Nanobody variants against an alphaproteobacterial peptidase S26 domain-containing protein

Target sequence, possibly one domain of the full protein: MARGSLIFFEPPGSPLLDKHFGEGPHLFGKRVLGLPGDVVSHEGAQVRVNGRVVGTRLEQTRLGLRLSPGPEGLIPRGCYYVGSDHPRGFDSRYAEVGFACSGQILGSGRAIL

Starting nanobody (VHH): EVQLVESGGGLVQPGRSLTLSCAASGFTVSDYLVGWYRQAPGKQRELVAAIVGGEVVDIDSVRGRFTISRDNAKNSIYLQMNSLRPEDTALYYCARLVDEGGLFPLTPYWGQGTQVTVSS

The two are predicted to dock like this:
């Protein structure tokens, strides 16, 4: 798994996902922005991986559901910080997603030769 | 209007191969995340392959057996299925996957599906 890789994974179930998207497992596609051993920190609403800003947290969804800050510190073995450039991206910046770990990962991208 | 038309399904013996095709209209396949899902009886739909830009996404449940490809000139995507097993029996759907950003999960726009039955 490399930085920038596209992964498809299943985030943990939550009332937030069910309210926004209905029942069922939800498949997310996100980019790997942090690798095992990288350090995640939050400075105000900014989320950084090894000091580089990777996203900004919002306090709530468009429906007014509260969003919680995601994990900080060292990314564990087999886990990744995942996200995108989207200002409203629902990803590792929030506790409701957390790190994407190997048991949740369904597949990963590779370049076409 | 957006349309996705799957073809190539059928009855095959275990261990054999099959190629599924999907003709897309109303959008350009190379501009989108597109892929293949399947739904077996009594199971939820599951992604089995996807392609976006210059990348394919390899799905662990069919790792090494299924290969997605795209032909931009024909505006089509394909699924090459090798070493087929009875567990691969399912209705196979071509899908345009809705934007990977924002708060939304990937929500496919579906075709009608093509049945693959793997049986001796």
């Amino acid at each position: 798994m490399a930085r920038g890789s596209l992964i498809f994974f299943e985030p943990p179930g939550s009332p937030l996902l069910d309210k926004h998207f209905g029942e069922g497992p939800h498949l997310f596609g996100k980019r790997v922005l942090g690798l095992p051993g990288d350090v995640v920190s939050h400075e105000g609403a900014q989320v950084r991986v090894n000091g580089r800003v990777v996203g900004t947290r919002l306090e709530q969804t468009r429906l007014g559901l509260r969003l919680s800050p995601g994990p900080e510190g060292l990314i564990p073995r087999g886990c990744y910080y995942v996200g995108s450039d989207h200002p409203r991206g629902f990803d590792s910046r929030y506790a409701e997603v957390g790190f994407a770990c190997s048991g949740q990962i369904l597949g990963s991208g590779r370049a076409i030769l | 209007e957006v349309q996705l038309v799957e073809s190539g399904g059928g009855l095959v013996q275990p261990g054999r191969s099959l190629t599924l095709s999907c003709a897309a209209s109303g959008f350009t396949v190379s501009d989108y995340l597109v892929g293949w899902y399947r739904q077996a009886p009594g199971k939820q739909r599951e992604l089995v392959a996807a392609i976006v830009g210059g990348e394919v996404v390899d799905i662990d449940s069919v790792r090494g057996r299924f290969t997605i490809s795209r032909d931009n000139a024909k505006n089509s995507i394909y699924l090459q299925m090798n070493s087929l097993r009875p567990e691969d029996t399912a209705l196979y759907y071509c899908a345009r996957l809705v934007d990977e950003g924002g708060l939304f999960p990937l929500t496919p726009y579906w075709g009608q599906g093509t049945q693959v039955t793997v049986s001796s």

The site has two neighbouring parts. The binder's CDR2 runs alongside the target from Leu106 to Ile112, pairing backbone to backbone and forming salt bridges with target Arg31 and Arg110. Its CDR3 reaches over target Phe21 and Phe28 to the loop holding His86, Arg88 and Phe90. Side chains from all three CDRs and the framework gather around target Phe8. Residues are numbered sequentially along each chain, not by an antibody scheme.

All structures and outcomes here are computed predictions, and none has been measured. Each variant is compared with the parent, meaning the best design up to that point.

1. L97P with L106Q is predicted to bind worse than the parent. Both CDR3 leucines rest against target Phe8, and binder Leu106 also shares a backbone hydrogen bond with target Leu27. The variant cannot be placed reliably on the target, so its contacts are unknown. Proline may distort the base of the loop, and glutamine would bring a polar amide to a nonpolar surface. Neither mutation is kept.

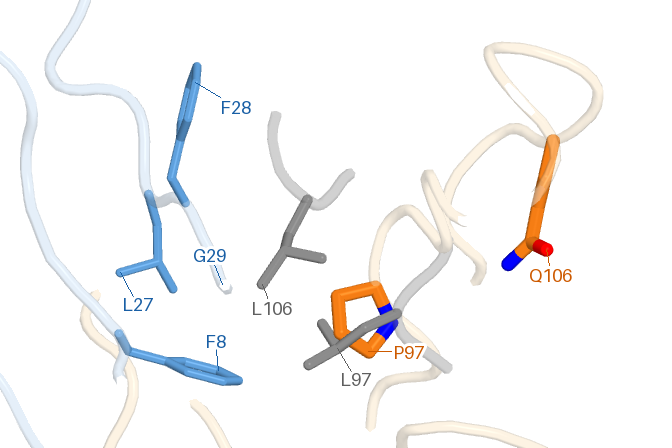
L106Q and L97P laid onto the parent's pose near target Phe8, Leu27 and Phe28, with old side chains in gray, new ones in orange and target residues in blue. Throughout, dashed lines are the polar contacts of just the one model drawn; a bond that most other predictions lack is treated as absent in the text.

2. With A50F and V57Q, computed binding goes far down. In the parent's CDR2, Ala50 touches target Phe8, while Val57 fits among target Leu6, Phe8 and the strand from Gly107 to Gly109. No dependable structure emerges for the new complex. A phenyl ring may be too large for the space a methyl group fills, and glutamine may suit the valine's hydrophobic surroundings poorly. The parent stays.

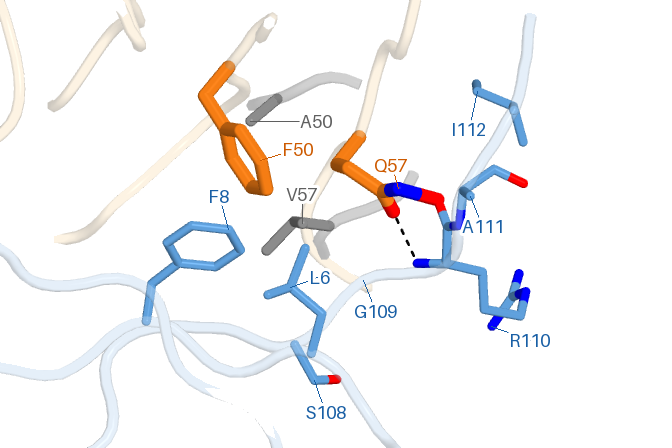
V57Q and A50F beside target Leu6, Phe8 and the stretch from Ser108 to Ile112.

3. E100P and F104Y together score about level with the parent. In CDR3, Pro100 lacks the backbone hydrogen bond that Glu100 makes to target Lys30, while Tyr104 lies against target Phe21 as the phenylalanine does. Nearby packing shifts: binder Leu103 trades target Phe90 for His86, binder Leu106 gains target Phe28, and binder Leu97 leaves target Phe8. The lost hydrogen bond seems either dispensable or offset by these changes. The variant is not carried forward.

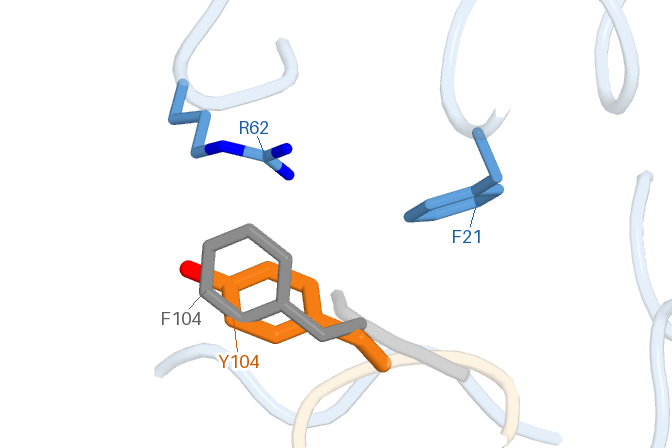
F104Y with target Phe21 and Arg62.

4. The variant carrying V57W and D58N scores below the parent and is set aside. Binder Val57 sits against target Leu6 and Phe8, and binder Asp58 pairs with the backbone of target Ser108 while forming a salt bridge with Arg110. The variant's position on the target is uncertain. Asparagine keeps the shape of aspartate but lacks the charge for that bridge, and tryptophan could crowd the paired strands, so either might account for the drop.

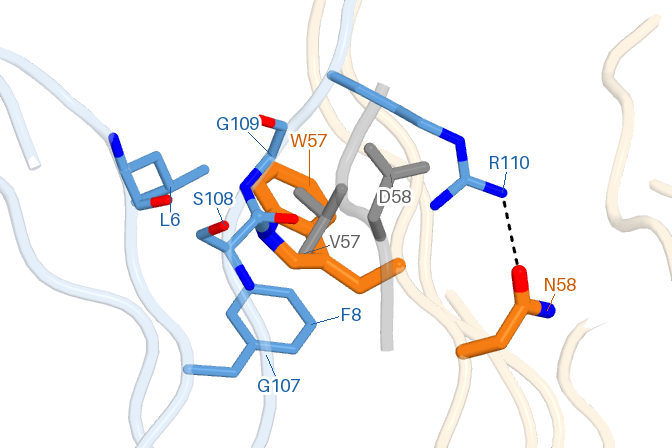
V57W and D58N near target Leu6, Phe8, Ser108 and Arg110.

5. L33M plus D58A is predicted to bind far worse. The parent's Leu33, in CDR1, contacts target Phe8, and its Asp58 lies against target Arg110 with the opposite charge. Alanine cannot form that salt bridge, and methionine is more flexible than the leucine it replaces. With no trustworthy pose the cause stays open, although a second decline on losing Asp58 suggests that its charge is useful. The parent is unchanged.

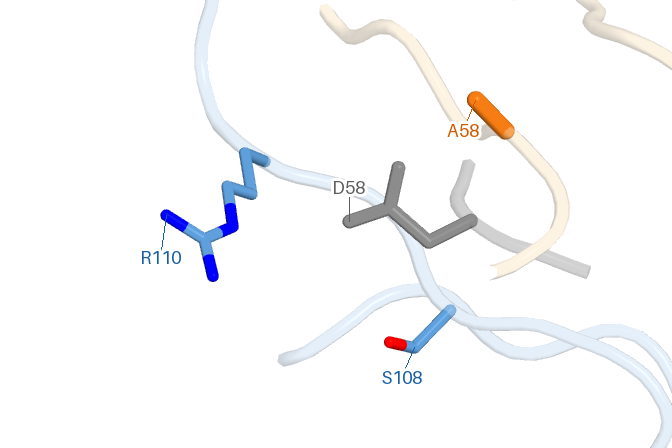
D58A with target Ser108 and Arg110.

6. Computed binding falls steeply with G54D and G101D, and both are dropped. Binder Gly54 in CDR2 makes a backbone hydrogen bond with target Ile112, whereas Gly101 in CDR3 only grazes target Ser84 and His86. The prediction does not settle on an arrangement for the variant. Glycine permits backbone angles that other residues resist, so aspartate may strain either loop or put a charge where there is little room for it.

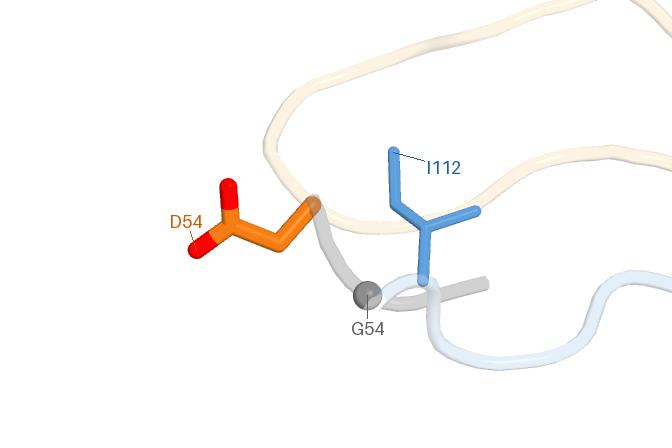
G54D next to target Ile112.

7. V52L and E55P put the variant far below the parent. Binder Val52 makes only glancing contact with target Leu6, but binder Glu55 forms a salt bridge with target Arg31 and leans on Arg110. The new contacts cannot be read with confidence. Proline removes the charge and constrains the backbone between two residues that pair with the target, which makes it the likelier culprit, though the mutations are not tested apart. Neither is retained.

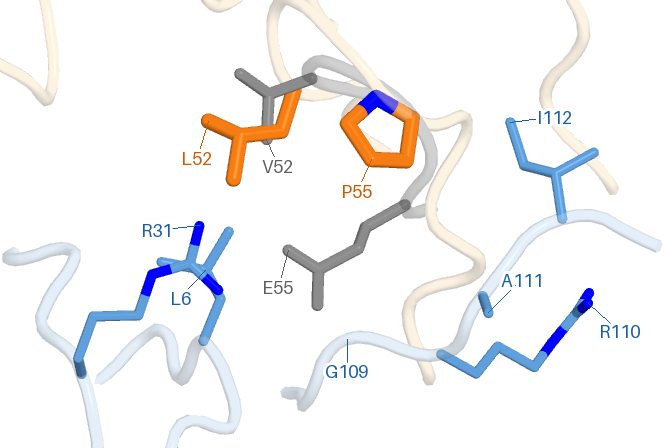
E55P and V52L laid onto the parent's pose, with target Leu6, Arg31 and Arg110.

8. V34M with F104G is predicted to bind far better, and this variant becomes the parent. Binder position 34, in CDR1, has no lasting contact with the target as either residue. In CDR3, the ring that meets target Phe21 is gone, and Gly104 merely brushes target Leu27, Phe28, Lys30 and Phe90. Binder Leu103 exchanges its packing against target Phe90 for a backbone hydrogen bond with it, and binder Gly101 gains one to target His86. Binder Ile59 also picks up target Leu106, while binder Leu97 loses target Phe8. Glycine plausibly lets the CDR3 backbone settle closer, but Met34 may contribute from within the nanobody.

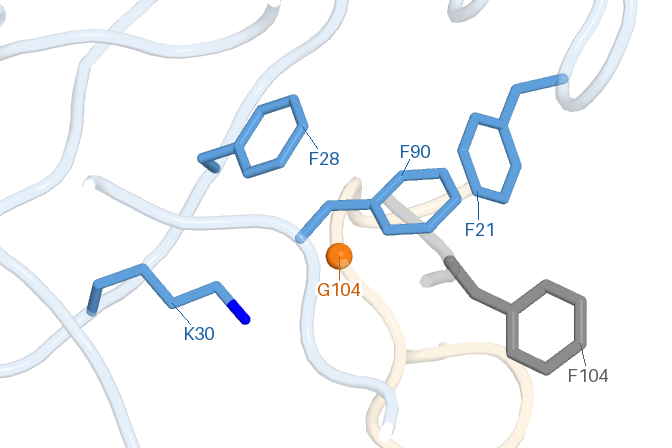
F104G among target Phe21, Phe28, Lys30 and Phe90.

9. With L33V and L103I, computed binding goes up, and both mutations are carried forward. Binder Val33 preserves the contact with target Phe8. Binder Ile103 keeps the leucine's backbone hydrogen bonds to target Lys30 and Phe90, and extends its packing from Arg88 alone to His86 and Phe90 as well. A closer fit of isoleucine to this loop is a reasonable explanation, although a contribution from Val33 cannot be excluded.

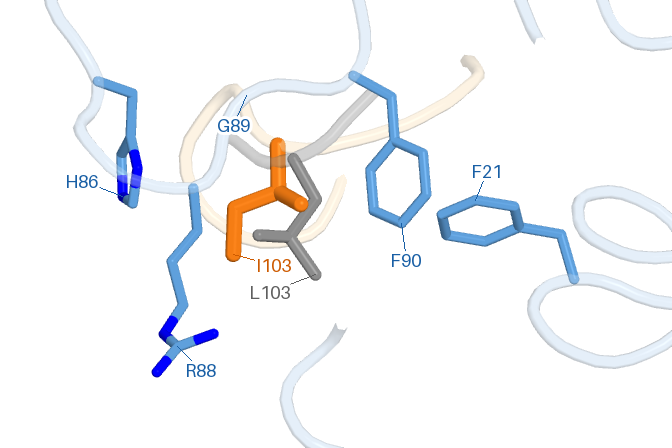
L103I with target Phe21, His86, Arg88 and Phe90.

10. The pair V56Q and I59R scores far below the parent, which stays in place. Binder Val56 pairs with the backbone of target Arg110 and touches Arg110 and Ile112, but Gln56 only skims Ser108. Binder Arg59 scarcely reaches target Leu106, where Ile59 sits closely. Binder Asp58 and Asp60 also lose their backbone bonds to target Ser108 and Leu106, and Asp58 no longer packs against target Arg110. Much of the CDR2 edge appears to peel away.

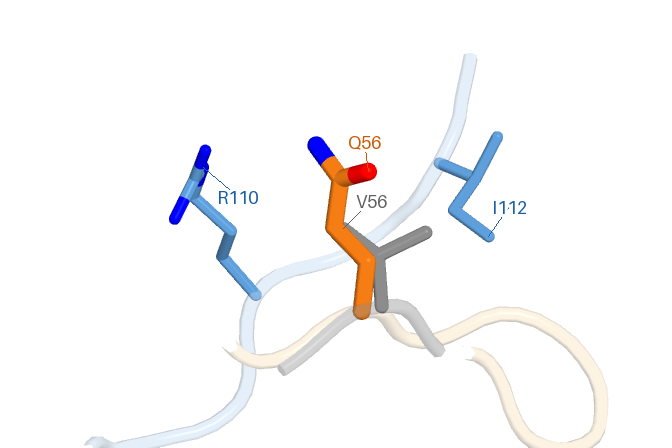
V56Q beside target Arg110 and Ile112.

11. V56Q, this time with P105I, leaves computed binding about the same. Binder Gln56 again loses the valine's contacts, binder Ile51 and Gly54 let go of target Ile112, and binder Val33 leaves target Phe8. In return, binder Val52 meets target Leu6, Ala111 and Leu113. In CDR3, Ile105 keeps the proline's contacts with target Phe21 and Phe28 and swaps His26 for Phe90. This points to I59R, alone or in combination, as the trouble in variant 10, unless Ile105 is masking a cost of Gln56. The parent is retained.

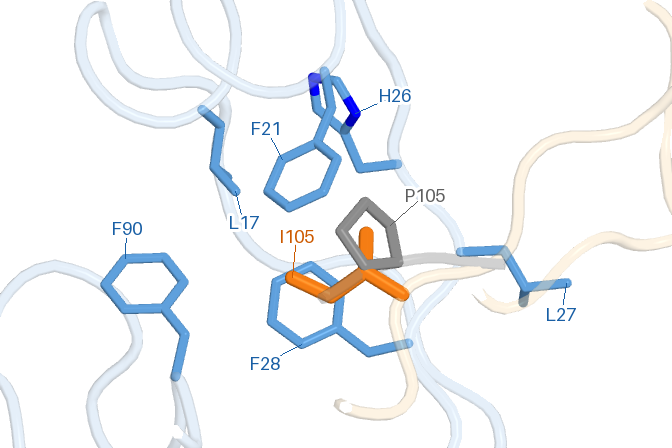
P105I with target Phe21, His26, Phe28 and Phe90.

12. V57Q combined with I103D is predicted to bind far worse and is discarded. Binder Gln57 still touches target Phe8 and adds a hydrogen bond to the backbone of Gly109, but gives up the valine's packing against Leu6, Gly107 and Ser108. Binder Asp103 remains against target His86, Arg88 and Phe90, without the backbone bond to Lys30. Both mutations put polar groups where hydrocarbon fits, and the cost of stripping water from them probably outweighs the new bond.

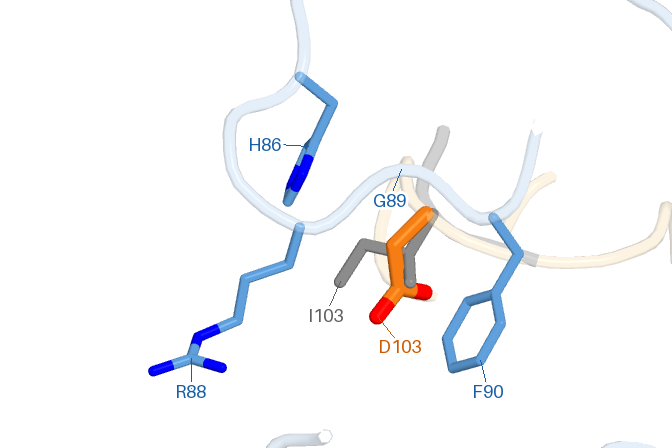
I103D at the target loop containing His86, Arg88, Gly89 and Phe90.

13. Computed binding goes down with G102W and P105H. Binder Gly102 hardly contacts the target, whereas Trp102 spreads over target Thr61, Arg88, Gly89 and Phe90. Binder His105 keeps the proline's packing and adds a hydrogen bond to target His26. Binder Glu55 gains target Leu6 and binder Gly104 bonds to the backbone of target Gly29, yet binder Ile103 loses its backbone bond with target Phe90. The added contacts do not explain a decline, which may instead reflect that lost bond or a strained loop. Neither mutation is kept.

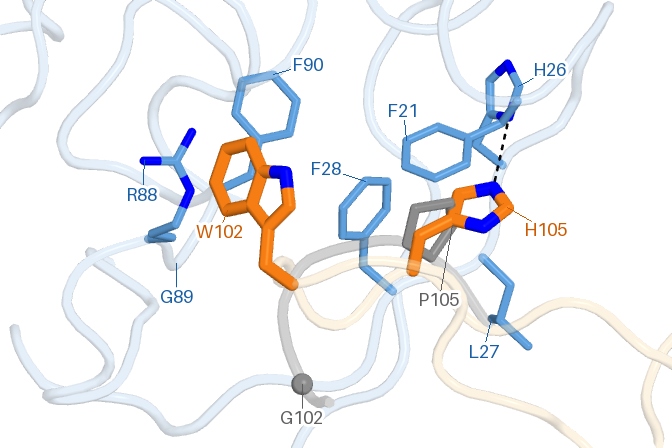
P105H and G102W with target Phe21, His26, Phe28, Arg88 and Phe90.

14. E100I and I103M make little difference to predicted binding, so the parent stands. Binder position 100 has no persistent target contact in either the parent or the variant. Binder Met103 holds on to target Arg88 and the backbone bond with Phe90, but lacks the isoleucine's packing against His86 and Phe90 and its bond to Lys30. The thinner contacts do not account for the even result, though position 103 seems to accept several aliphatic shapes.

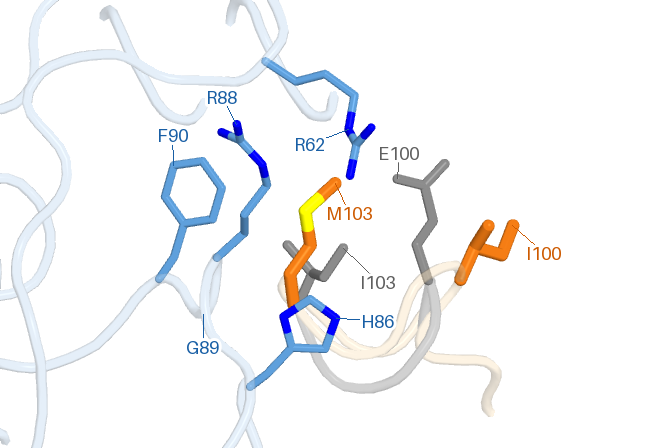
I103M and E100I with target Arg62, His86, Arg88 and Phe90.

15. V33N with P105M scores below the parent and is not adopted. Binder Asn33 loses the valine's contact with target Phe8, while binder Val52 moves onto target Leu6 and Phe8. Binder Met105 touches target Phe21, His26 and Phe28 just as proline does, but binder Ile103 shifts from target His86, Arg88 and Phe90 to Phe21. Either a polar residue beside target Phe8 or a rearranged CDR3 could be responsible.

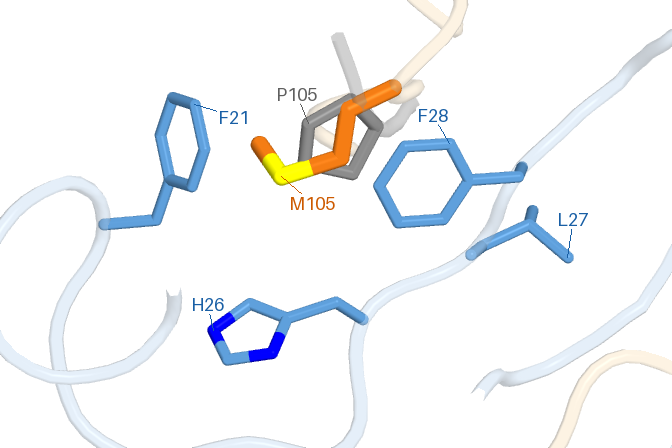
P105M near target Phe21, His26, Leu27 and Phe28.

16. The variant with V98D and L106F is predicted to bind better and becomes the parent. Binder position 98 makes no stable target contact before or after. Binder Phe106 retains the leucine's packing against target Phe8 and Leu27 and its backbone bond with Leu27, and also reaches Phe28 and Gly29. Binder Gly102 gains a backbone hydrogen bond to target Ser84. The larger ring probably fills this aromatic patch more completely, though Asp98 could help indirectly.

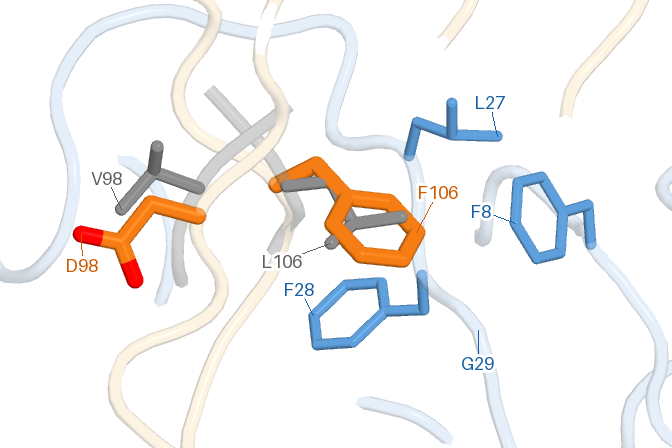
L106F and V98D with target Phe8, Leu27, Phe28 and Gly29.

17. E55K and P105V send computed binding far down, and the parent stays. Binder Lys55 still lies against target Arg110, but places a positive charge near Arg31, where glutamate forms a salt bridge. Binder Val105 keeps target Phe21 and Phe28 and loses His26. Target Phe8 parts from binder Val33, Leu47 and Ala50 while gaining Val52, and binder Ile103 and Gly104 pick up target Phe21 and Gly29, respectively. Charge repulsion is the most natural reading, with a possible added cost from losing the proline.

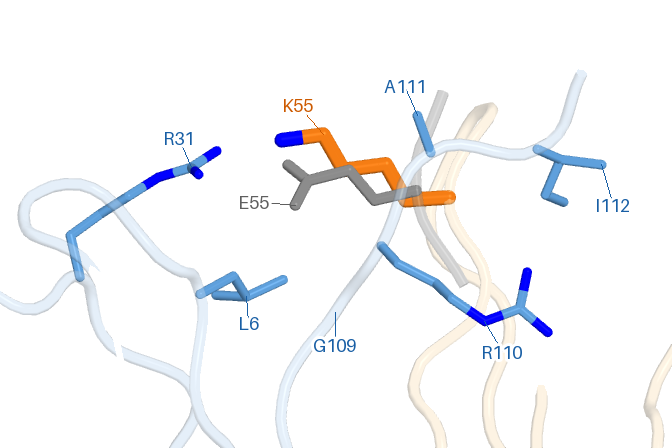
E55K with target Leu6, Arg31, Arg110 and Ile112.

The best design overall is variant 16, which carries L33V, V34M, V98D, L103I, F104G and L106F. It is predicted to bind far better than the starting nanobody, and its interface is modelled with confidence.

Final sequence: EVQLVESGGGLVQPGRSLTLSCAASGFTVSDYVMGWYRQAPGKQRELVAAIVGGEVVDIDSVRGRFTISRDNAKNSIYLQMNSLRPEDTALYYCARLDDEGGIGPFTPYWGQGTQVTVSS

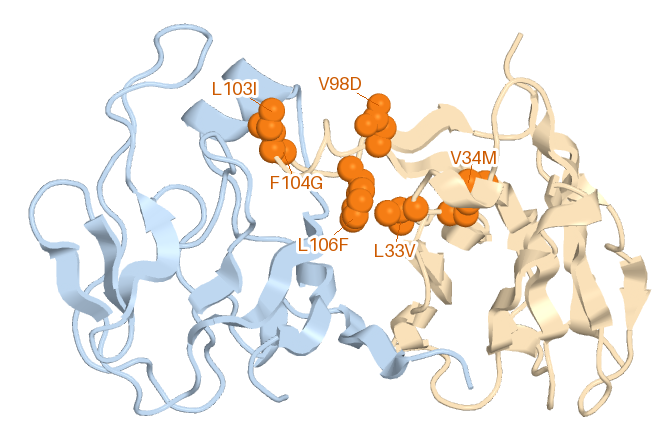
The whole final complex, with the target in pale blue, the binder in pale orange and side chains that differ from the start as orange spheres.

Because the mutations come in pairs, preferences at single positions are inferences. The predictions favor a CDR2 edge whose Gly54, Val56 and Asp58, with framework Asp60, pair with the target backbone from Ile112 to Leu106. Acidic side chains at binder positions 55 and 58 complement target Arg31 and Arg110, and branched hydrophobic ones suit binder positions 57 and 59. Around target Phe8, the favored binder residues are nonpolar: Val33, Leu47, a small Ala50, Val57 and an aromatic Phe106.

In CDR3, the predictions favor an aliphatic residue at 103, such as isoleucine, flanked by glycines that may let the backbone approach target Lys30 and the loop from Ser84 to Phe90. Binder Pro105 covers target Phe21, His26 and Phe28, with isoleucine a possible substitute, and binder position 100 looks permissive. Met34 and Asp98 are worth keeping in the binder because they accompany predicted gains, despite lacking steady contacts. The changes to avoid in the binder are removing or reversing the charge at 55 or 58, placing polar groups at 33, 57, 59, 103 or 106, adding bulk at 50 or 57, introducing proline at 55 or 97, and putting large or charged residues in place of the glycines at 54, 101 and 102.